# Side-chain swaps in a minibinder against MOB kinase activator 3A-like

The target is MOB kinase activator 3A-like, from Eumetazoa.

Target sequence: MSFVDFYNRINLIYGTISDVCTEASCPVMSGGPKYEYYWADGEKYKKPTALSAPMYISTLMDWVDHQVNDENIFPPNSDDPFPKNFLSIVKNILKRLFRVFVHVYIHHFEKIVSLGAEAHINQCYKHFYHFVTEFDLIEKRELNPLKDMTMQLCG

Starting binder: MKFKIKTFEDIKDFLEWFVRESGGDKEKAAKLIKEAEEEAKKAPDEIKEILLNVLKRAEKLEEEYSGPSLQAAFAIYFDVFGYKVEEKLKKQ

Here is the predicted structure of the unmutated complex.
Amino acid sequence: MSFVDFYNRINLIYGTISDVCTEASCPVMSGGPKYEYYWADGEKYKKPTALSAPMYISTLMDWVDHQVNDENIFPPNSDDPFPKNFLSIVKNILKRLFRVFVHVYIHHFEKIVSLGAEAHINQCYKHFYHFVTEFDLIEKRELNPLKDMTMQLCG
Amino acid sequence: MKFKIKTFEDIKDFLEWFVRESGGDKEKAAKLIKEAEEEAKKAPDEIKEILLNVLKRAEKLEEEYSGPSLQAAFAIYFDVFGYKVEEKLKKQ
Repeated sequence: MSFVDFYNRINLIYGTISDVCTEASCPVMSGGPKYEYYWADGEKYKKPTALSAPMYISTLMDWVDHQVNDENIFPPNSDDPFPKNFLSIVKNILKRLFRVFVHVYIHHFEKIVSLGAEAHINQCYKHFYHFVTEFDLIEKRELNPLKDMTMQLCG
Repeated sequence: MKFKIKTFEDIKDFLEWFVRESGGDKEKAAKLIKEAEEEAKKAPDEIKEILLNVLKRAEKLEEEYSGPSLQAAFAIYFDVFGYKVEEKLKKQ
């Protein structure tokens, strides 16, 4: 299970339920009433901006794709230096990808179950959780929205 | 070193093993890199070029990180590297 593979699997999972994740149903990107997520990228969104879940997730997935393909972040040639904050950039990517799991599990789990995809999303999340905890890549507080579910799944 | 490196799949298998075997230990990583450089000399030219490139990148990460952070940096960089090489090979 690999970093790029998590991006691809998360993208596919969200795609299966994107038809029920709309501007009307999810006007603000959230993980229940306690967690609202604002987007900032220093470009189009210079200040933290409240986006709908579909807009947030679309923006996030495009942004991750650009980060992974950015040769200043992931240099392909031996002569090009790594950025000073390489690991911090990666941790930020993983933190944001985790928020897609949060939204889908909390707001769209019934749709996942109706499609017969529960075992698939659980397997993907378990692999993601074990990867980020093995390498200490997401702060424990960021994982809180799924804390109870994580205990049941990963024990 | 027991890895025979003839294909890109062999490189991916080696890199996954390298992350676990070096365990973030700079001296182990440096030793394994030198061994892999010698094995690379036996590989077909395209495979040799790919392997030597990623090993030089591993040396750069070794200069910046240690312990668990180094292991994490290896795991993530090698995964993205493998993805980009595969994408390039698909387009040929």

All structures and binding outcomes here are computed predictions, untested by experiment.

## Helix 4 and the approach from helix 3

The first trial is K84->E in binder helix 4, where the lysine hydrogen-bonds to the backbone of target V68 and F74. The predicted outcome for binding is a steep decline. The model cannot place the variant reliably, probably because glutamate cannot donate hydrogen bonds to backbone carbonyls as lysine does. The starting design remains the incumbent.

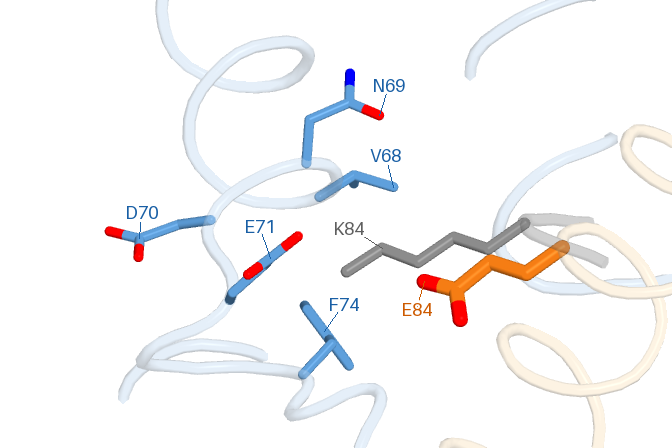
K84->E near target V68 and F74, with the old side chain gray, the new one orange and target residues blue. Here and below, any dashes link polar atoms that lie close in one sampled model; some don't hold up in repeat predictions, and the text doesn't count them.

V80->L enlarges a helix 4 valine that rests against target F3 and F74. With leucine installed, the design is expected to be an inferior binder. L80 keeps only F74, and binder N53 loses its hydrogen bonds to target P76 and S78, suggesting that the longer side chain shifts the fit.

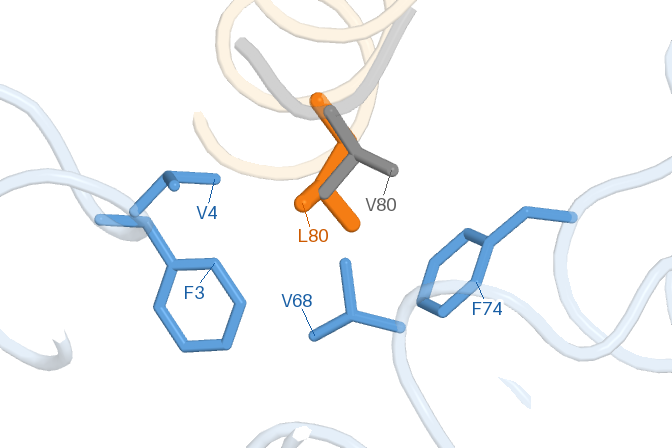
V80->L beside target F3 and F74.

Y65->V replaces a binder loop tyrosine that lies against target L87 and hydrogen-bonds to its backbone. The model suggests that this leaves affinity lower than before. V65 makes no lasting contact, presumably because it lacks both the reach and the hydroxyl.

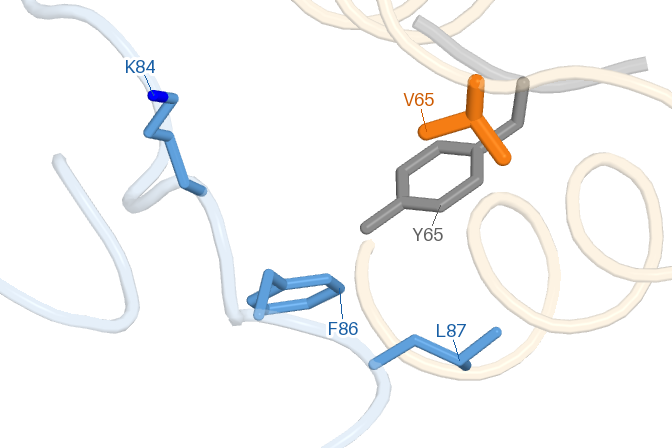
Y65->V near target F86 and L87.

E64->D shortens a helix 3 residue with no stable target contact. Versus the incumbent, the variant is probably an equally good binder, and it is not kept. D64 only grazes target F82, so this position appears peripheral.

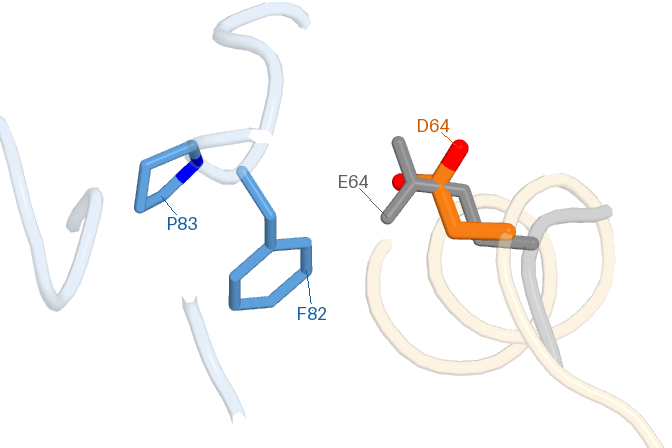
E64->D near target F82 and P83.

D79->T alters a helix 4 aspartate that hydrogen-bonds to target S2 and the backbone of F3 and V4. The computed outcome is a decline in binding. T79 keeps the bond to F3 but loses those to S2 and V4, and binder N53 again loses its hydrogen bonds. Threonine's branched shape, awkward in a helix, may matter more than the missing carboxylate.

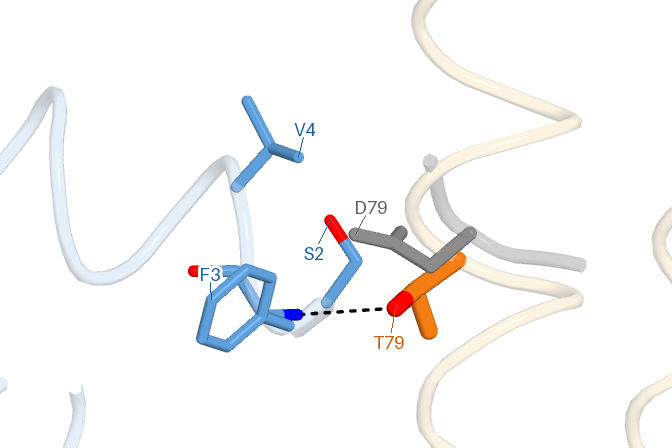
D79->T beside target S2, F3 and V4.

S69->Y puts a large ring in place of a helix 4 serine that brushes target L87. With it installed, the design is predicted to be a far inferior binder. Y69 lies against L87, but binder Y65 loses its hydrogen bond there and binder L61 leaves target F86. The ring probably crowds its neighbours.

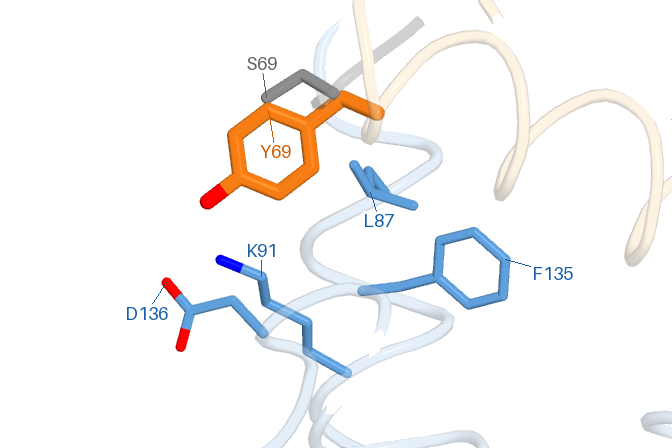
S69->Y near target L87, K91 and F135.

## Around target F82 and L87

R57->K changes a helix 3 arginine that lies along target P75, N77, S78 and F82 and hydrogen-bonds to the backbone of N77, S78 and D80. The model puts affinity higher than before, and the variant becomes the incumbent. K57 keeps the bonds to N77 and D80, so its compact charged tip may suit this loop better than arginine's broad one.

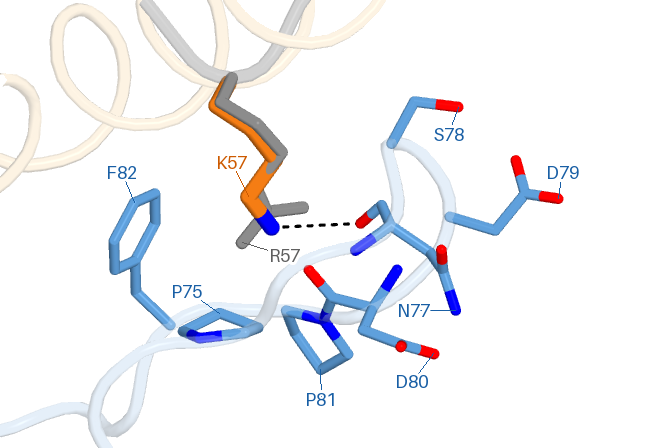
R57->K against the target loop from P75 to F82.

S69->F returns to the serine at the edge of target L87. Versus the incumbent, this variant is probably much the weaker binder. F69 meets L87, while binder Y77 loses side-chain contact with target P75. Tyrosine and phenylalanine fare alike, which implicates ring bulk rather than the hydroxyl.

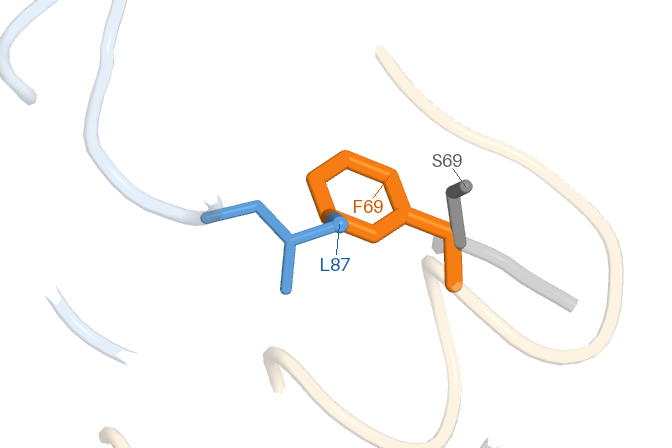
S69->F beside target L87.

A73->L extends a helix 4 alanine that only just reaches target F86 and L87. The predicted outcome is an improvement in binding, and the swap is carried forward. L73 nestles against target F86, L87 and V90, apparently filling a hydrophobic space that alanine leaves open. Binder A72 also gains target L137, and binder V80 gains target V68.

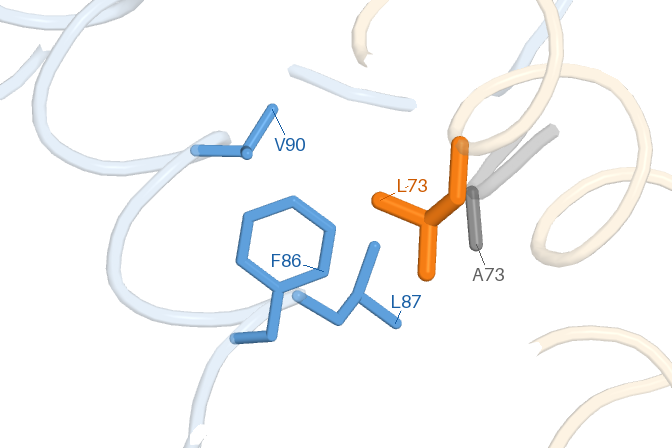
A73->L among target F86, L87 and V90.

## The flanks of the interface

A75->L enlarges a helix 4 alanine that contacts target M1 in the incumbent. With it installed, the design is expected to be an equivalent binder, and alanine stays. L75 reaches target F131 and F135 instead; the contacts do not explain why this brings no gain.

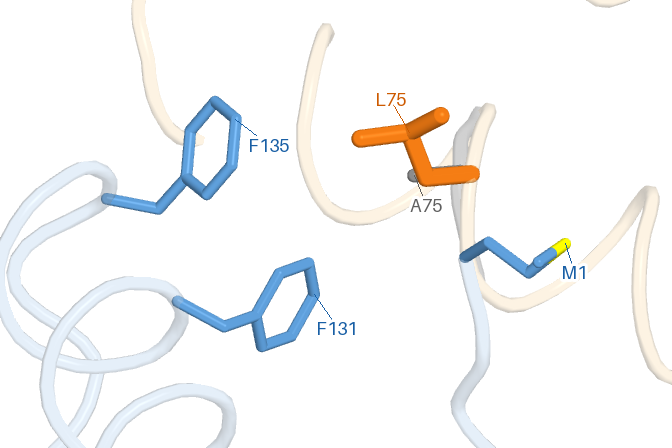
A75->L near target M1, F131 and F135.

K60->D + A75->S changes a helix 3 lysine lying against target F82 together with the alanine beside target M1. The model suggests that the pair raises affinity, and both enter the incumbent. D60 still meets F82, and S75 skims target F131. Binder I76 gains target F74, and binder Y77 recovers contact with target P75, lost when L73 came in. The core may seat better, but neither swap can be credited alone.

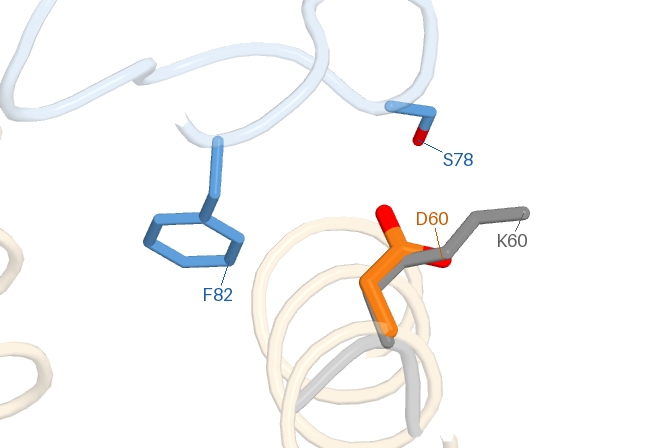
K60->D, one swap of the pair, near target S78 and F82.

D79->A removes the aspartate that hydrogen-bonds to target S2, F3 and V4. Versus the incumbent, the variant probably binds about as well, and aspartate is retained. A79 makes only faint contact with those residues. The hydrogen bonds thus seem dispensable, which points to shape as threonine's problem, although that trial used an earlier incumbent.

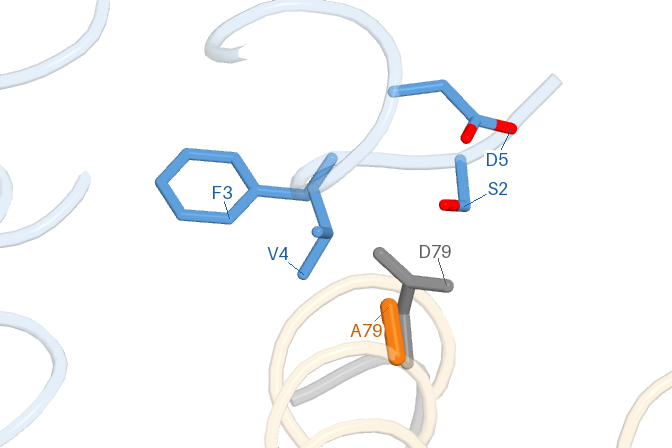
D79->A beside target S2, F3 and V4.

## The target's P75 loop and F86 patch

K57->Q neutralizes the lysine that touches target P75 and F82 and hydrogen-bonds to the backbone of N77 and D80. The computed outcome is a large decline in binding. Q57 bonds to the backbone of P75 and N77 but no longer to D80. Lysine and arginine both reach D80, so length and positive charge likely matter here.

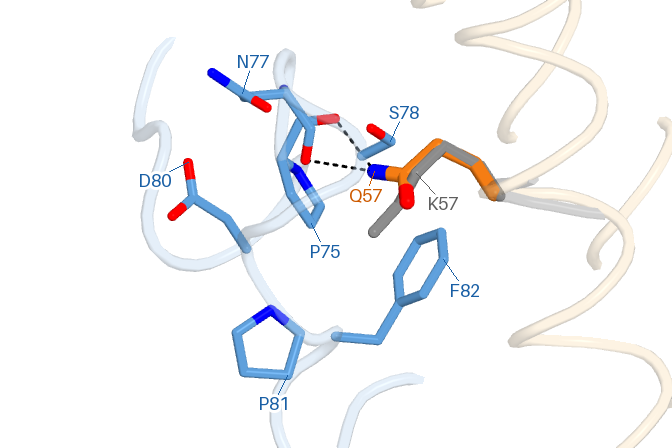
K57->Q near target P75, N77, D80 and F82.

K56->A + L73->F trims a helix 3 lysine touching target S78 and enlarges the leucine set against target F86, L87 and V90. With both installed, the design is predicted to be a far inferior binder. No dependable binding arrangement emerges. The ring may overfill the space, but the loss of K56 could also be responsible.

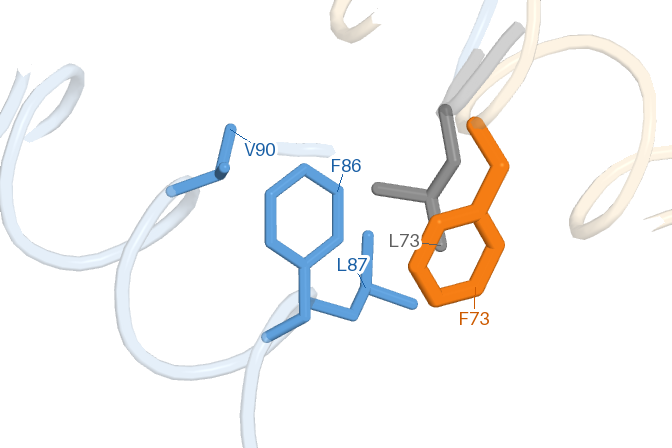
L73->F, one swap of the pair, among target F86, L87 and V90.

Y77->M replaces a helix 4 tyrosine that sits among target F74, P75 and F82 and hydrogen-bonds to the P75 backbone. The model leaves affinity far lower than before. M77 retains only F82, and the binder shifts on the target. The rigid ring and its hydroxyl probably fix the orientation in a way flexible methionine cannot.

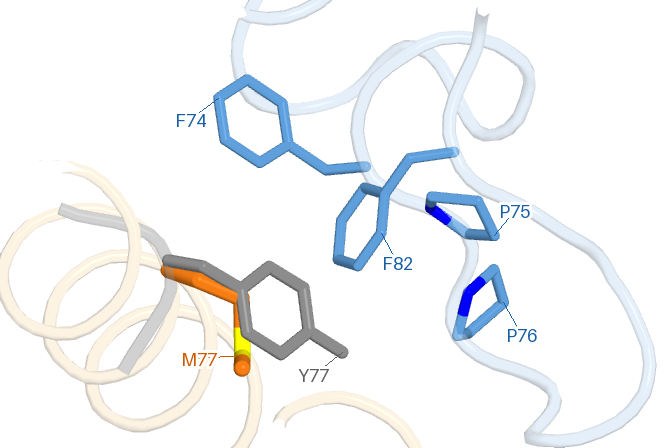
Y77->M near target F74, P75 and F82.

L73->K puts a charge in place of the leucine against target F86, L87 and V90. Versus the incumbent, this variant is probably much the weaker binder. The model finds no convincing placement, consistent with the cost of burying a charge among hydrophobic side chains.

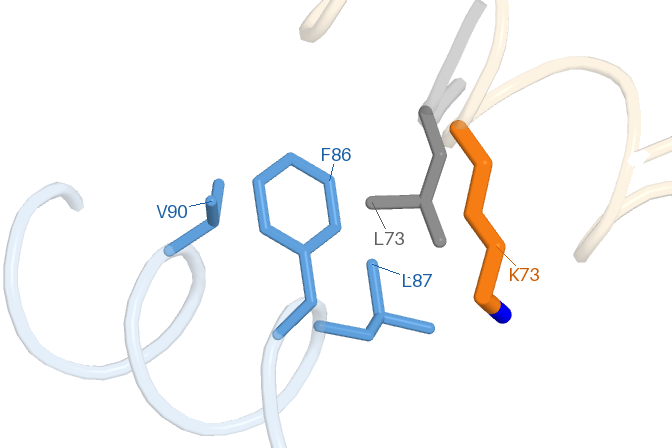
L73->K among target F86, L87 and V90.

## What the target wants from a binder

The best design carries R57->K + K60->D + A73->L + A75->S. It is predicted to bind far better than the starting design, with a confidently modelled interface.

Final binder: MKFKIKTFEDIKDFLEWFVRESGGDKEKAAKLIKEAEEEAKKAPDEIKEILLNVLKKAEDLEEEYSGPSLQALFSIYFDVFGYKVEEKLKKQ

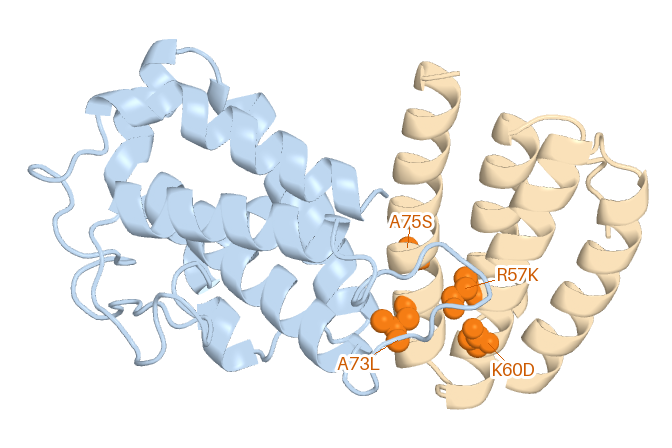
The final complex, with the target pale blue, the binder pale orange and side chains that differ from the start as orange spheres.

The predictions favor a closely fitted hydrophobic core on binder helix 4: leucine at 73 against target F86, L87 and V90, tyrosine at 77 among target F74, P75 and F82, and valine at 80 against target F3 and F74. Binder L61 and I76 also line this core, though neither is varied.

Around it, the model prefers side chains that hydrogen-bond to exposed target backbone. These are lysine at binder 57 for target N77 and D80, and lysine at binder 84 for target V68 and F74. Tyrosine is also favored at binder 65, where it reaches target L87. Binder positions 64 and 75 look tolerant, 79 accepts aspartate or alanine, and D60 and S75 are supported only as a pair.

The predictions argue against aromatic rings at binder 69, lysine at 73, glutamate at 84, glutamine at 57, methionine at 77, valine at 65, threonine at 79 and leucine at 80. Added bulk is favored only where it appears to fill an existing hydrophobic space.